Interviewer: An aspartate on one helix of this target, a bacterial ArsR family transcriptional regulator, meets both the side chains and the backbone of a nanobody's CDR3 loop.

The target sequence is: MKGVDLEKARREETRWRILKALDAGRPHSVTEALLLSVLDDVHLSVTELELRRELDYLEDRGLVHIHGKDDNDWQADLTRDGVDVVEYTVSVEPGIARPPKNR

The starting nanobody is: EVQLVESGGGLVQPGGSLRLSCAASGFTSIDYTIGWFRQAPGQEREFVAAISMAGGFTDYSDSAEGRFTISRDNAKNTVYLQMNSLKPEDTGVYFCARRPRGRRFSQYDVWGQGTQVTVSS

The predicted pose of the binder on its target:
């Protein structure tokens, strides 16, 4: 047992990359299609189902707003708390692979 | 009104197992997370594991990962913490707590009374 759970690590990195993509898109919401493309560009290819699961995880934590669920046309943006995470104004949370702040 | 009641604590030998239960009442929806925390004498309360009731998302502390399993039964509004391979370091009072959906990870607003877990030879 090496203690490494690669799927857990992948989910945690995906969550961080979603937050970063949403940060880059502020003040506008970012569509699923764009999020999938951004994740693919960083070699974190996920299915639409996997993306939606991670977006729902982040919404559960109060870090993102998800729009268009009822229309099956999901878009997301950062909440105030989500901005705090990406700007390093709050401590790191379990479940999100935020890298150490640069010196 | 909203209440959480822990049960299942006790005395076990190192390497043993326990299953803790957290029974929730007074909630009108399942839009919340139940977290387990523990506190040893003279120590700060520390996070152990959490599960969202609607989505089933789980999070574990480093010390719990691989040994503890959190699960839920939405029909009974109950969350379980299966603790295997227990060590003396796991000794403490275990609390369950509720975080409403959409709150920061650390913002738990309802706490149970705690159940004692003692791991001793």
């Amino acid at each position: 047992m090496k203690g490494v759970d690669l799927e857990k690590a992948r989910r945690e990195e995906t969550r961080w990359r979603i937050l970063k993509a949403l940060d880059a898109g502020r003040p506008h919401s970012v569509t699923e299609a764009l999020l999938l493309s951004v994740l693919d560009d960083v070699h974190l290819s996920v299915t639409e189902l996997e993306l939606r699961r991670e977006l729902d995880y982040l919404e559960d934590r109060g870090l993102v707003h998800i729009h268009g669920k009822d229309d099956n046309d999901w878009q997301a943006d950062l909440t105030r708390d989500g901005v705090d995470v990406v700007e390093y104004t709050v401590s790191v949370e379990p479940g999100i692979a935020r890298p150490p702040k640069n010196r | 009104e909203v209440q959480l009641v822990e049960s299942g604590g006790g005395l076990v030998q190192p390497g043993g197992s326990l299953r803790l239960s957290c029974a929730a009442s007074g909630f009108t929806s399942i839009d919340y997370t139940i977290g387990w925390f523990r506190q040893a004498p003279g120590q700060e309360r520390e996070f152990v594991a959490a599960i969202s009731m609607a989505g089933g998302f789980t999070d574990y502390s480093d010390s719990a990962e691989g040994r503890f399993t959190i699960s839920r039964d939405n029909a009974k509004n109950t969350v379980y913490l299966q603790m295997n391979s227990l060590k003396p370091e796991d000794t403490g009072v275990y609390f369950c707590a509720r975080r409403p959906r959409g709150r920061r990870f650390s913002q738990y607003d309802v706490w149970g009374q705690g159940t004692q877990v003692t791991v001793s030879s």

How do they fit together?

Designer: Every structure and binding effect we discuss is computed rather than measured. Numbering each chain sequentially, with no antibody scheme, that aspartate is target Asp60, and it meets binder Arg99, Arg101 and Gly102. Further along CDR3, Arg104 lies against target Asp81 and Val90, and Phe105 against target Glu93 and Pro94. In CDR2, Phe57 rests on target Arg53, Asp56 and Tyr57, while Asp59 engages target Tyr57 and Arg61. Each variant mutates the best binder so far, which we call the baseline.

Interviewer: What happens with Gly55→Arg and Arg103→Gln?

Designer: Gly55 in CDR2 has no lasting contact, and Arg103 in CDR3 only grazes target Asp60, Arg61 and Gly62. The variant scores above the start and becomes the baseline. Arg55 forms a salt bridge with target Asp56, a plausible source of the gain, though the mutations aren't separated. Gln103 stays peripheral. Elsewhere, binder Glu65 gains a salt bridge to target Lys8, and binder Arg99 loses its hydrogen bond to the Asp60 backbone.

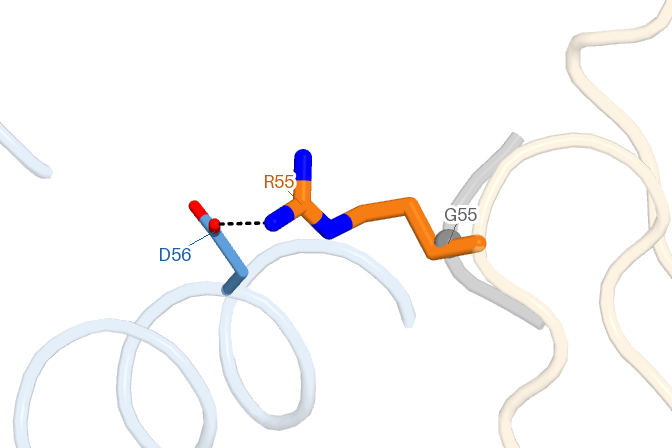
Gly55→Arg beside target Asp56, with the old residue in gray, the new in orange and the target in blue. Throughout, dashed lines are the polar contacts of just the one model drawn; some don't hold up in repeat predictions, and the text doesn't count them.

Interviewer: And Arg55→Gly with Arg101→Gln?

Designer: Arg55 pairs with target Asp56, and Arg101 with target Glu59 and Asp60, close to Lys69. This variant is predicted to bind far worse, and it has no reliable placement on the target. The starting design manages with glycine at 55, so I suspect the loss of Arg101's charge beside those acids.

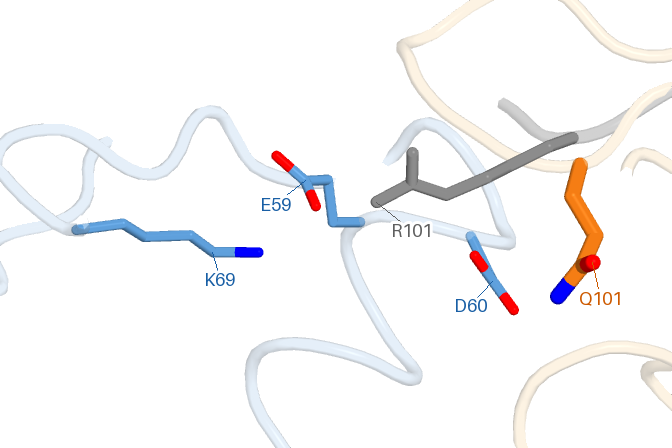
Arg101→Gln, overlaid on the earlier pose, with target Glu59, Asp60 and Lys69.

Interviewer: How about Phe57→Ile, Gln103→Ser and Phe105→Gln?

Designer: Phe57 covers target Arg53, Asp56, Tyr57 and Asp60, Gln103 is marginal, and Phe105 leans on target Arg61, Glu93 and Pro94. Together the mutations are predicted to destabilize the complex severely. No dependable structure emerges. Removing broad rings from both loops probably costs much buried surface, but the blame can't be divided.

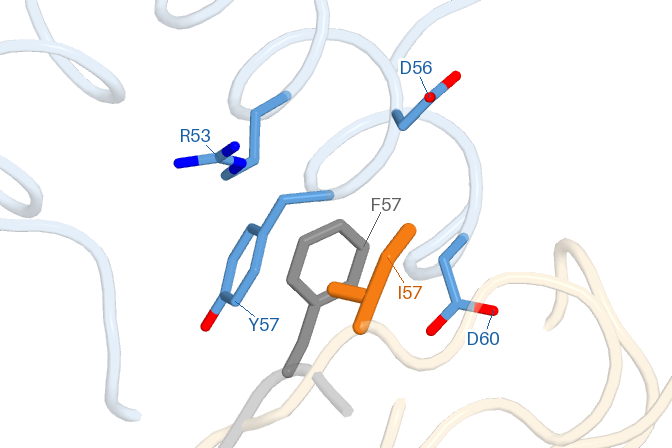
Phe57→Ile among target Arg53, Asp56, Tyr57 and Asp60.

Interviewer: What do Ser52→Gly and Arg101→Tyr do?

Designer: Ser52 in CDR2 just brushes target Asp60, while Arg101 has its salt bridges to target Glu59 and Asp60. The variant scores far below the baseline, with its position uncertain. Tyrosine offers bulk without positive charge, which may be the trouble, although glycine could also loosen CDR2.

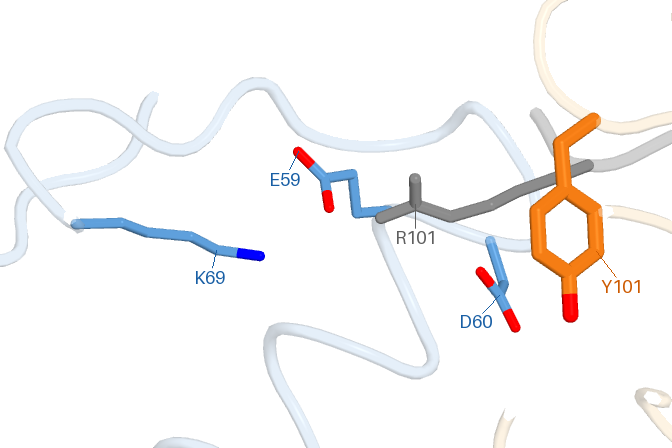
Arg101→Tyr, overlaid on the earlier pose, near target Glu59, Asp60 and Lys69.

Interviewer: Suppose the mutations are Phe57→His and Arg99→Glu.

Designer: Phe57 lies along the helix bearing target Tyr57, and in this baseline Arg99 sits near the similarly charged target Arg61. The pair is predicted to be very harmful, and there is no trustworthy arrangement to inspect. Histidine is smaller and more polar than phenylalanine, and glutamate may be repelled by target Asp60. Either could be responsible.

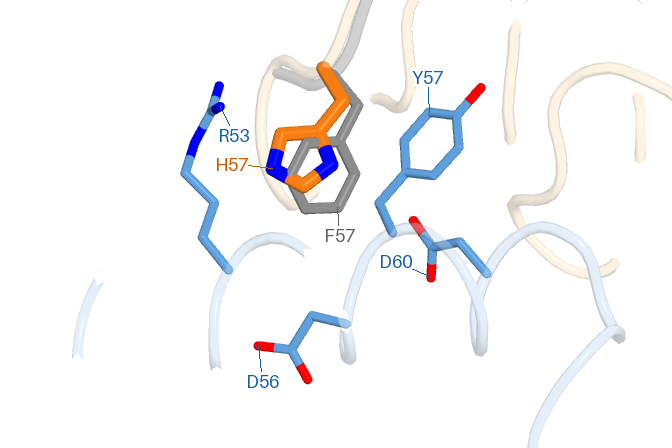
Phe57→His, overlaid on the earlier pose, with target Arg53, Asp56, Tyr57 and Asp60.

Interviewer: What about Arg104→Lys alone?

Designer: In the baseline, Arg104 makes salt bridges with target Asp81 and Asp84. The swap is predicted to be harmless but no real gain, so it isn't kept. Lys104 touches Asp81 without those bridges, and binder Glu65 loses its bridge to target Lys8. Perhaps a positive charge near these acids is enough, without exact pairing.

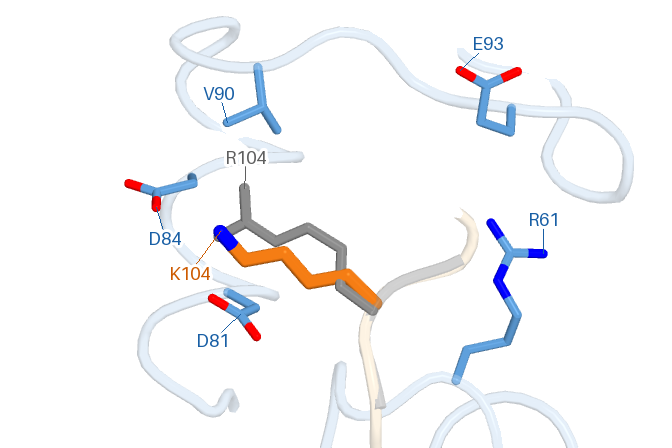
Arg104→Lys with target Arg61, Asp81, Asp84, Val90 and Glu93.

Interviewer: How do Thr58→Ile, Gln103→Arg and Tyr108→Trp fare?

Designer: Neither Thr58 in CDR2 nor Tyr108 in CDR3 consistently reaches the target, and Gln103 only skims it. The variant is predicted to bind better, and all three mutations enter the baseline. The new side chains make no more contact than the old, but binder Arg99 regains its salt bridge and hydrogen bond with target Asp60, while binder Glu65 loses its bridge to target Lys8. The benefit may be indirect, through loop shape or overall charge.

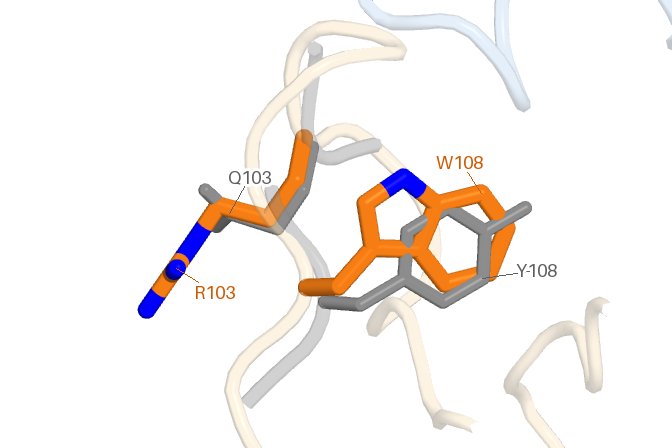
Gln103→Arg and Tyr108→Trp, with no target residue near enough to draw.

Interviewer: And Arg103→Gln by itself?

Designer: Arg103 hovers at the edge of target Asp60, Arg61 and Gly62. Glutamine scores below the baseline, so arginine stays. The faint contacts are unchanged and don't explain the difference, though longer-range attraction to the acidic site might. This also suggests that the first variant improves despite its glutamine.

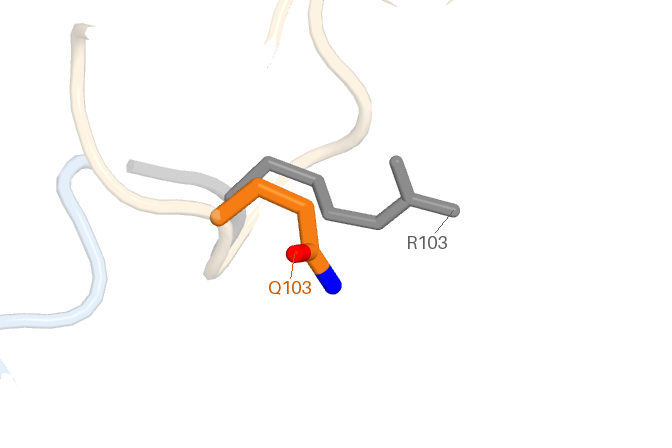
Arg103→Gln, with no target residue within drawing distance.

Interviewer: What does Thr33→Ser do?

Designer: Thr33, in CDR1, makes only glancing contact with target Asp60. The mutation is predicted to stabilize the complex and is carried forward. Ser33 is just as marginal, but salt bridges are gained between binder Arg101 and target Asp60, and between binder Glu65 and target Lys8. Dropping a methyl group may give CDR3 room to settle.

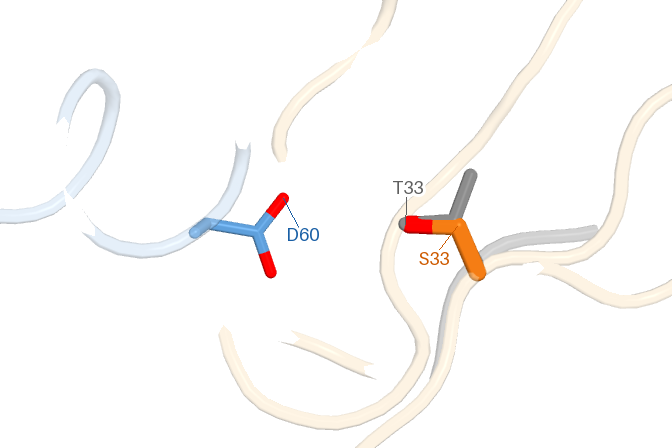
Thr33→Ser near target Asp60.

Interviewer: What is the prediction for Phe105→Arg?

Designer: Phe105 nestles against target Arg61, Glu93 and Pro94. Arginine there is predicted to bind far worse. It leaves that patch and scarcely reaches target Asp81, Asp84 and Val90. Binder Arg99 also loses its hydrogen bond to target Asp60, and binder Arg55 ends up near the positive target Lys69. A flat, nonpolar ring probably suits proline and the neighboring side-chain stems much better than a charge does.

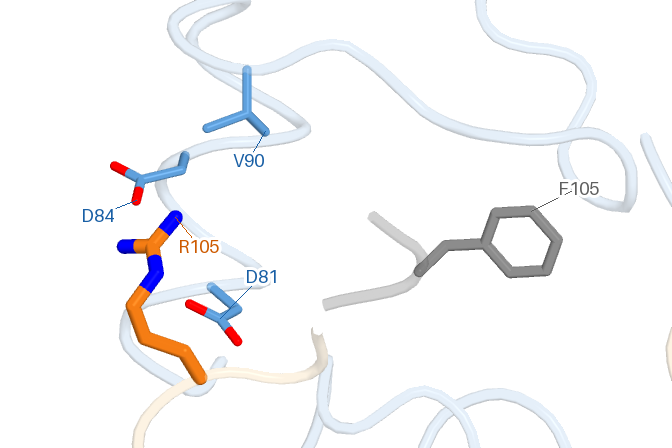
Phe105→Arg, with the old binder overlaid on the new pose, near target Asp81, Asp84 and Val90.

Interviewer: Take Phe57→Ile, Gly102→Leu and Arg104→Lys together.

Designer: Phe57 sits on the helix, Gly102 makes a backbone-to-backbone hydrogen bond with target Asp60, and Arg104 pairs with target Asp81 and Asp84. The combination is predicted to be very harmful, and yields no convincing complex. Since lysine at 104 is tolerated in an earlier baseline, the likelier causes are the missing ring or leucine crowding the loop.

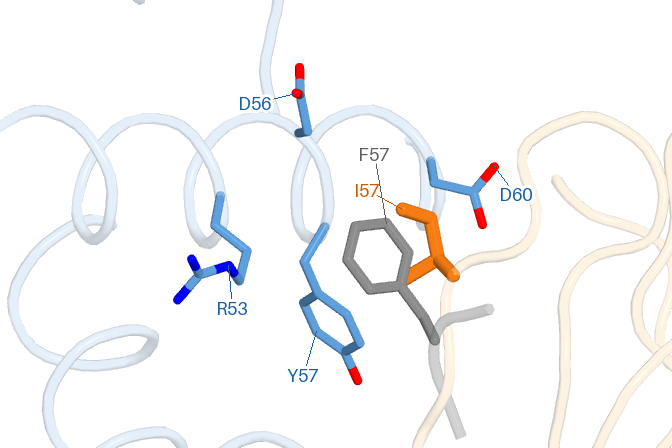
Phe57→Ile beside target Arg53, Asp56, Tyr57 and Asp60.

Interviewer: And Phe57→Val, with nothing else changed?

Designer: The ring spans target Arg53, Asp56, Tyr57 and Asp60. Valine scores far below the baseline, and the binder's placement becomes unreliable. This isolates position 57. A short, branched side chain presumably can't cover neighboring helical turns as phenylalanine does, which also fits the variants carrying isoleucine.

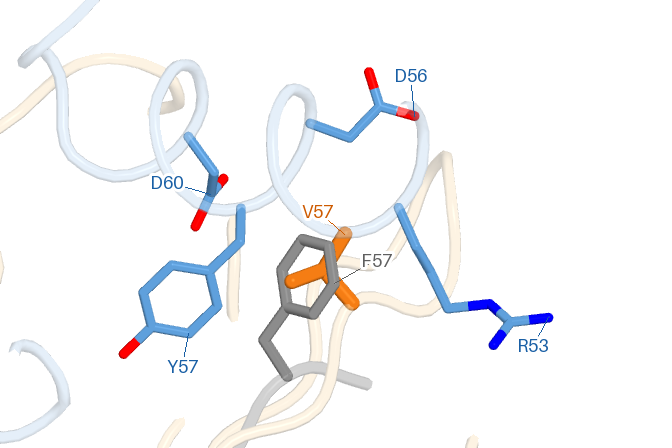
Phe57→Val with target Arg53, Asp56, Tyr57 and Asp60.

Interviewer: How does Phe105→Trp compare?

Designer: Phe105 occupies the patch formed by target Arg61, Glu93 and Pro94. Tryptophan scores about level with the baseline, which keeps phenylalanine. The larger ring rests on the same residues, so the patch seems to accept extra aromatic surface without rewarding it.

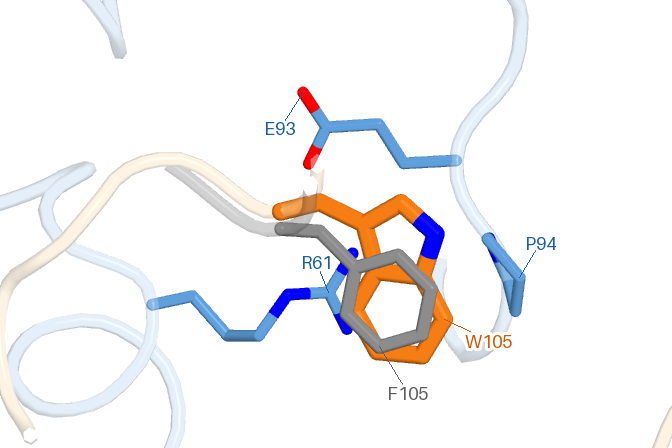
Phe105→Trp against target Arg61, Glu93 and Pro94.

Interviewer: What about Arg104→Tyr with Phe105→Lys?

Designer: Arg104 holds target Asp81 and Asp84, while Phe105 lies by target Pro94. These mutations are predicted to destabilize the complex greatly. Tyr104 contacts target Arg61, Leu63, Asp81, Val85 and Glu93, hydrogen bonding to the Glu93 backbone. Lys105 touches Glu93 and hydrogen bonds to target Ser91. Meanwhile binder Arg99 abandons target Asp60 for Glu93. The new contacts apparently can't repay the loss of the original ones.

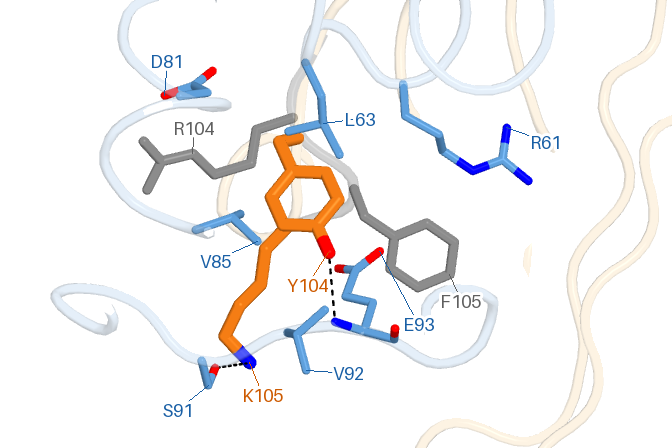
Arg104→Tyr and Phe105→Lys with target Arg61, Leu63, Asp81, Val85, Ser91 and Glu93.

Interviewer: What comes of Asp59→Thr, Gly102→Arg and Arg103→Glu?

Designer: Binder Asp59 hydrogen bonds to target Tyr57 and pairs with target Arg61, Gly102 bonds to the Asp60 backbone, and Arg103 is peripheral. The variant is predicted to bind much worse. Thr59 keeps the hydrogen bond and touches target Pro94, but the salt bridge is gone. Arg102 keeps the backbone bond and even pairs with target Glu59, while Glu103 remains at the edge. The lost bridge or the reversed charge at 103 may outweigh that gain, but neither is isolated.

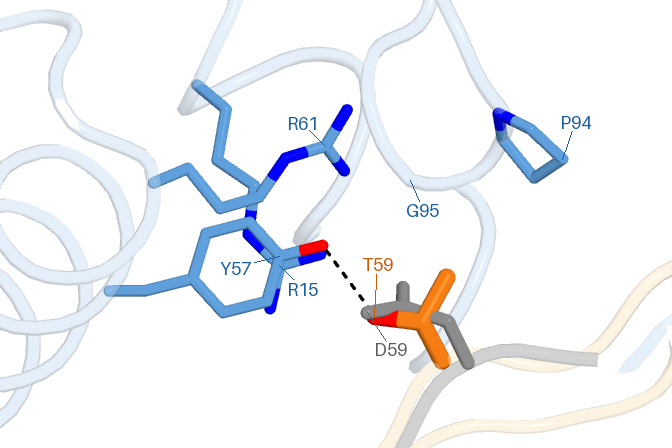
Asp59→Thr with target Arg15, Tyr57, Arg61, Pro94 and Gly95.

Interviewer: And Arg101→Pro, Arg103→Ser and Phe105→Tyr?

Designer: Arg101 pairs with target Glu59 and Asp60, Arg103 skims the surface, and Phe105 sits on its usual patch. This variant scores far below the baseline. The binder shifts, with Pro101 off the target, Ser103 grazing target Asp81, and Tyr105 moving toward target Leu63, Asp81 and Val85. Binder Arg55 gains polar contacts, but Arg99 and Gly102 lose their bonds to target Asp60. Proline may distort the loop as well as removing a charge, so tyrosine can't be judged separately.

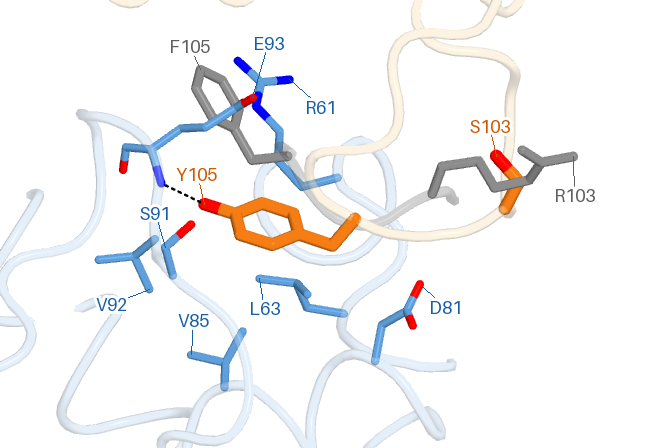
Phe105→Tyr and Arg103→Ser, with the old binder overlaid on the new pose, among target Arg61, Leu63, Asp81, Val85, Val92 and Glu93.

Interviewer: How about Phe57→Trp, Asp59→Glu and Arg104→Trp?

Designer: Phe57 covers the helix from target Arg53 to Asp60, Asp59 engages target Tyr57 and Arg61, and Arg104 pairs with target Asp81 and Asp84. The set is predicted to be highly harmful. Trp57 misses Arg53. The binder's new Glu59 still bonds to Tyr57 but pairs with target Arg15 in place of Arg61, close to the negative target Glu12. Trp104 trades salt bridges for contact with target Leu63, Asp81 and Val85, and binder Phe105 slips off Pro94. The larger side chains may collectively spoil the fit.

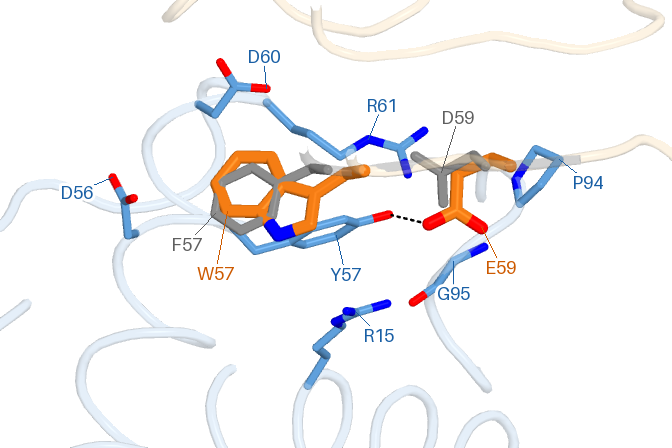
Asp59→Glu and Phe57→Trp with target Arg15, Asp56, Tyr57, Asp60, Arg61 and Pro94.

Interviewer: What does Arg55→Met do?

Designer: Arg55 lies against target Asp56 and forms a salt bridge with it, despite the nearby positive target Arg53. Methionine is predicted to bind worse and isn't kept. It still touches Asp56 but can't pair with it, suggesting that the charge matters beyond simple contact.

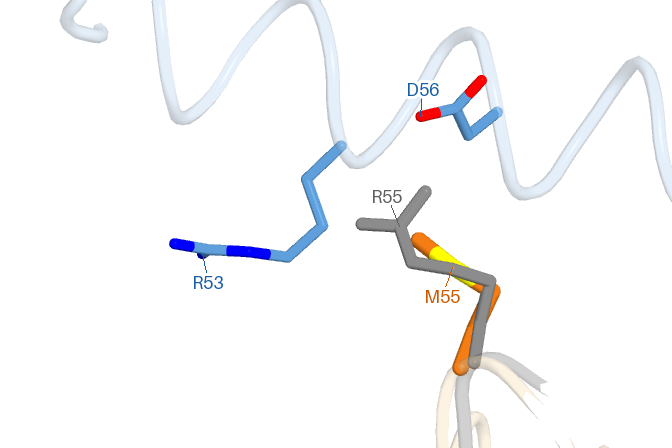
Arg55→Met beside target Arg53 and Asp56.

Interviewer: Which design is best overall?

Designer: The one carrying Thr33→Ser, Gly55→Arg, Thr58→Ile and Tyr108→Trp, with the original Arg103 restored. It scores far above the start, and its interface is predicted with confidence.

Its sequence is: EVQLVESGGGLVQPGGSLRLSCAASGFTSIDYSIGWFRQAPGQEREFVAAISMARGFIDYSDSAEGRFTISRDNAKNTVYLQMNSLKPEDTGVYFCARRPRGRRFSQWDVWGQGTQVTVSS

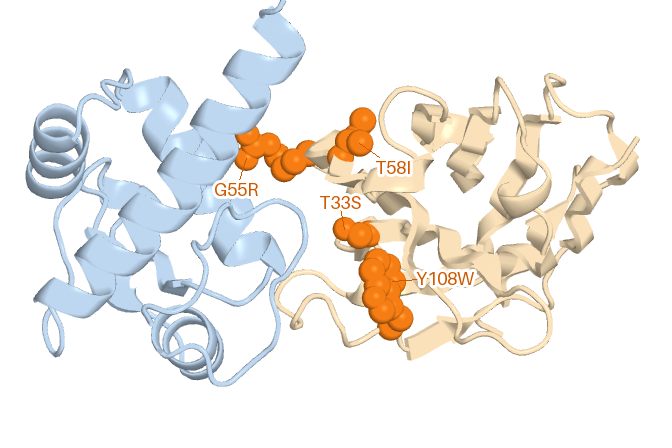
The whole final complex, with the target pale blue, the binder pale orange and the side chains that differ from the start as orange spheres.

Interviewer: So what does this target want from a binder?

Designer: The predictions favor positive charge facing its acids: binder Arg55 at target Asp56, Arg99 and Arg101 around target Asp60, and arginine or lysine at 104 near target Asp81. Arginine is also preferred to glutamine at 103, despite little contact. Binder Asp59 complements target Tyr57 and Arg61, and the backbone at 102 bonds to Asp60.

They also favor aromatic anchors, with phenylalanine at binder position 57 across the helix, and phenylalanine or tryptophan at 105 against target Pro94. Serine is preferred to threonine at 33, while Ile58 and Trp108 come along without individual evidence.

What they disfavor is a small side chain at 57, a charge at 105, and combinations that remove Arg101 or pull CDR3 away from target Asp60, even when new contacts appear elsewhere.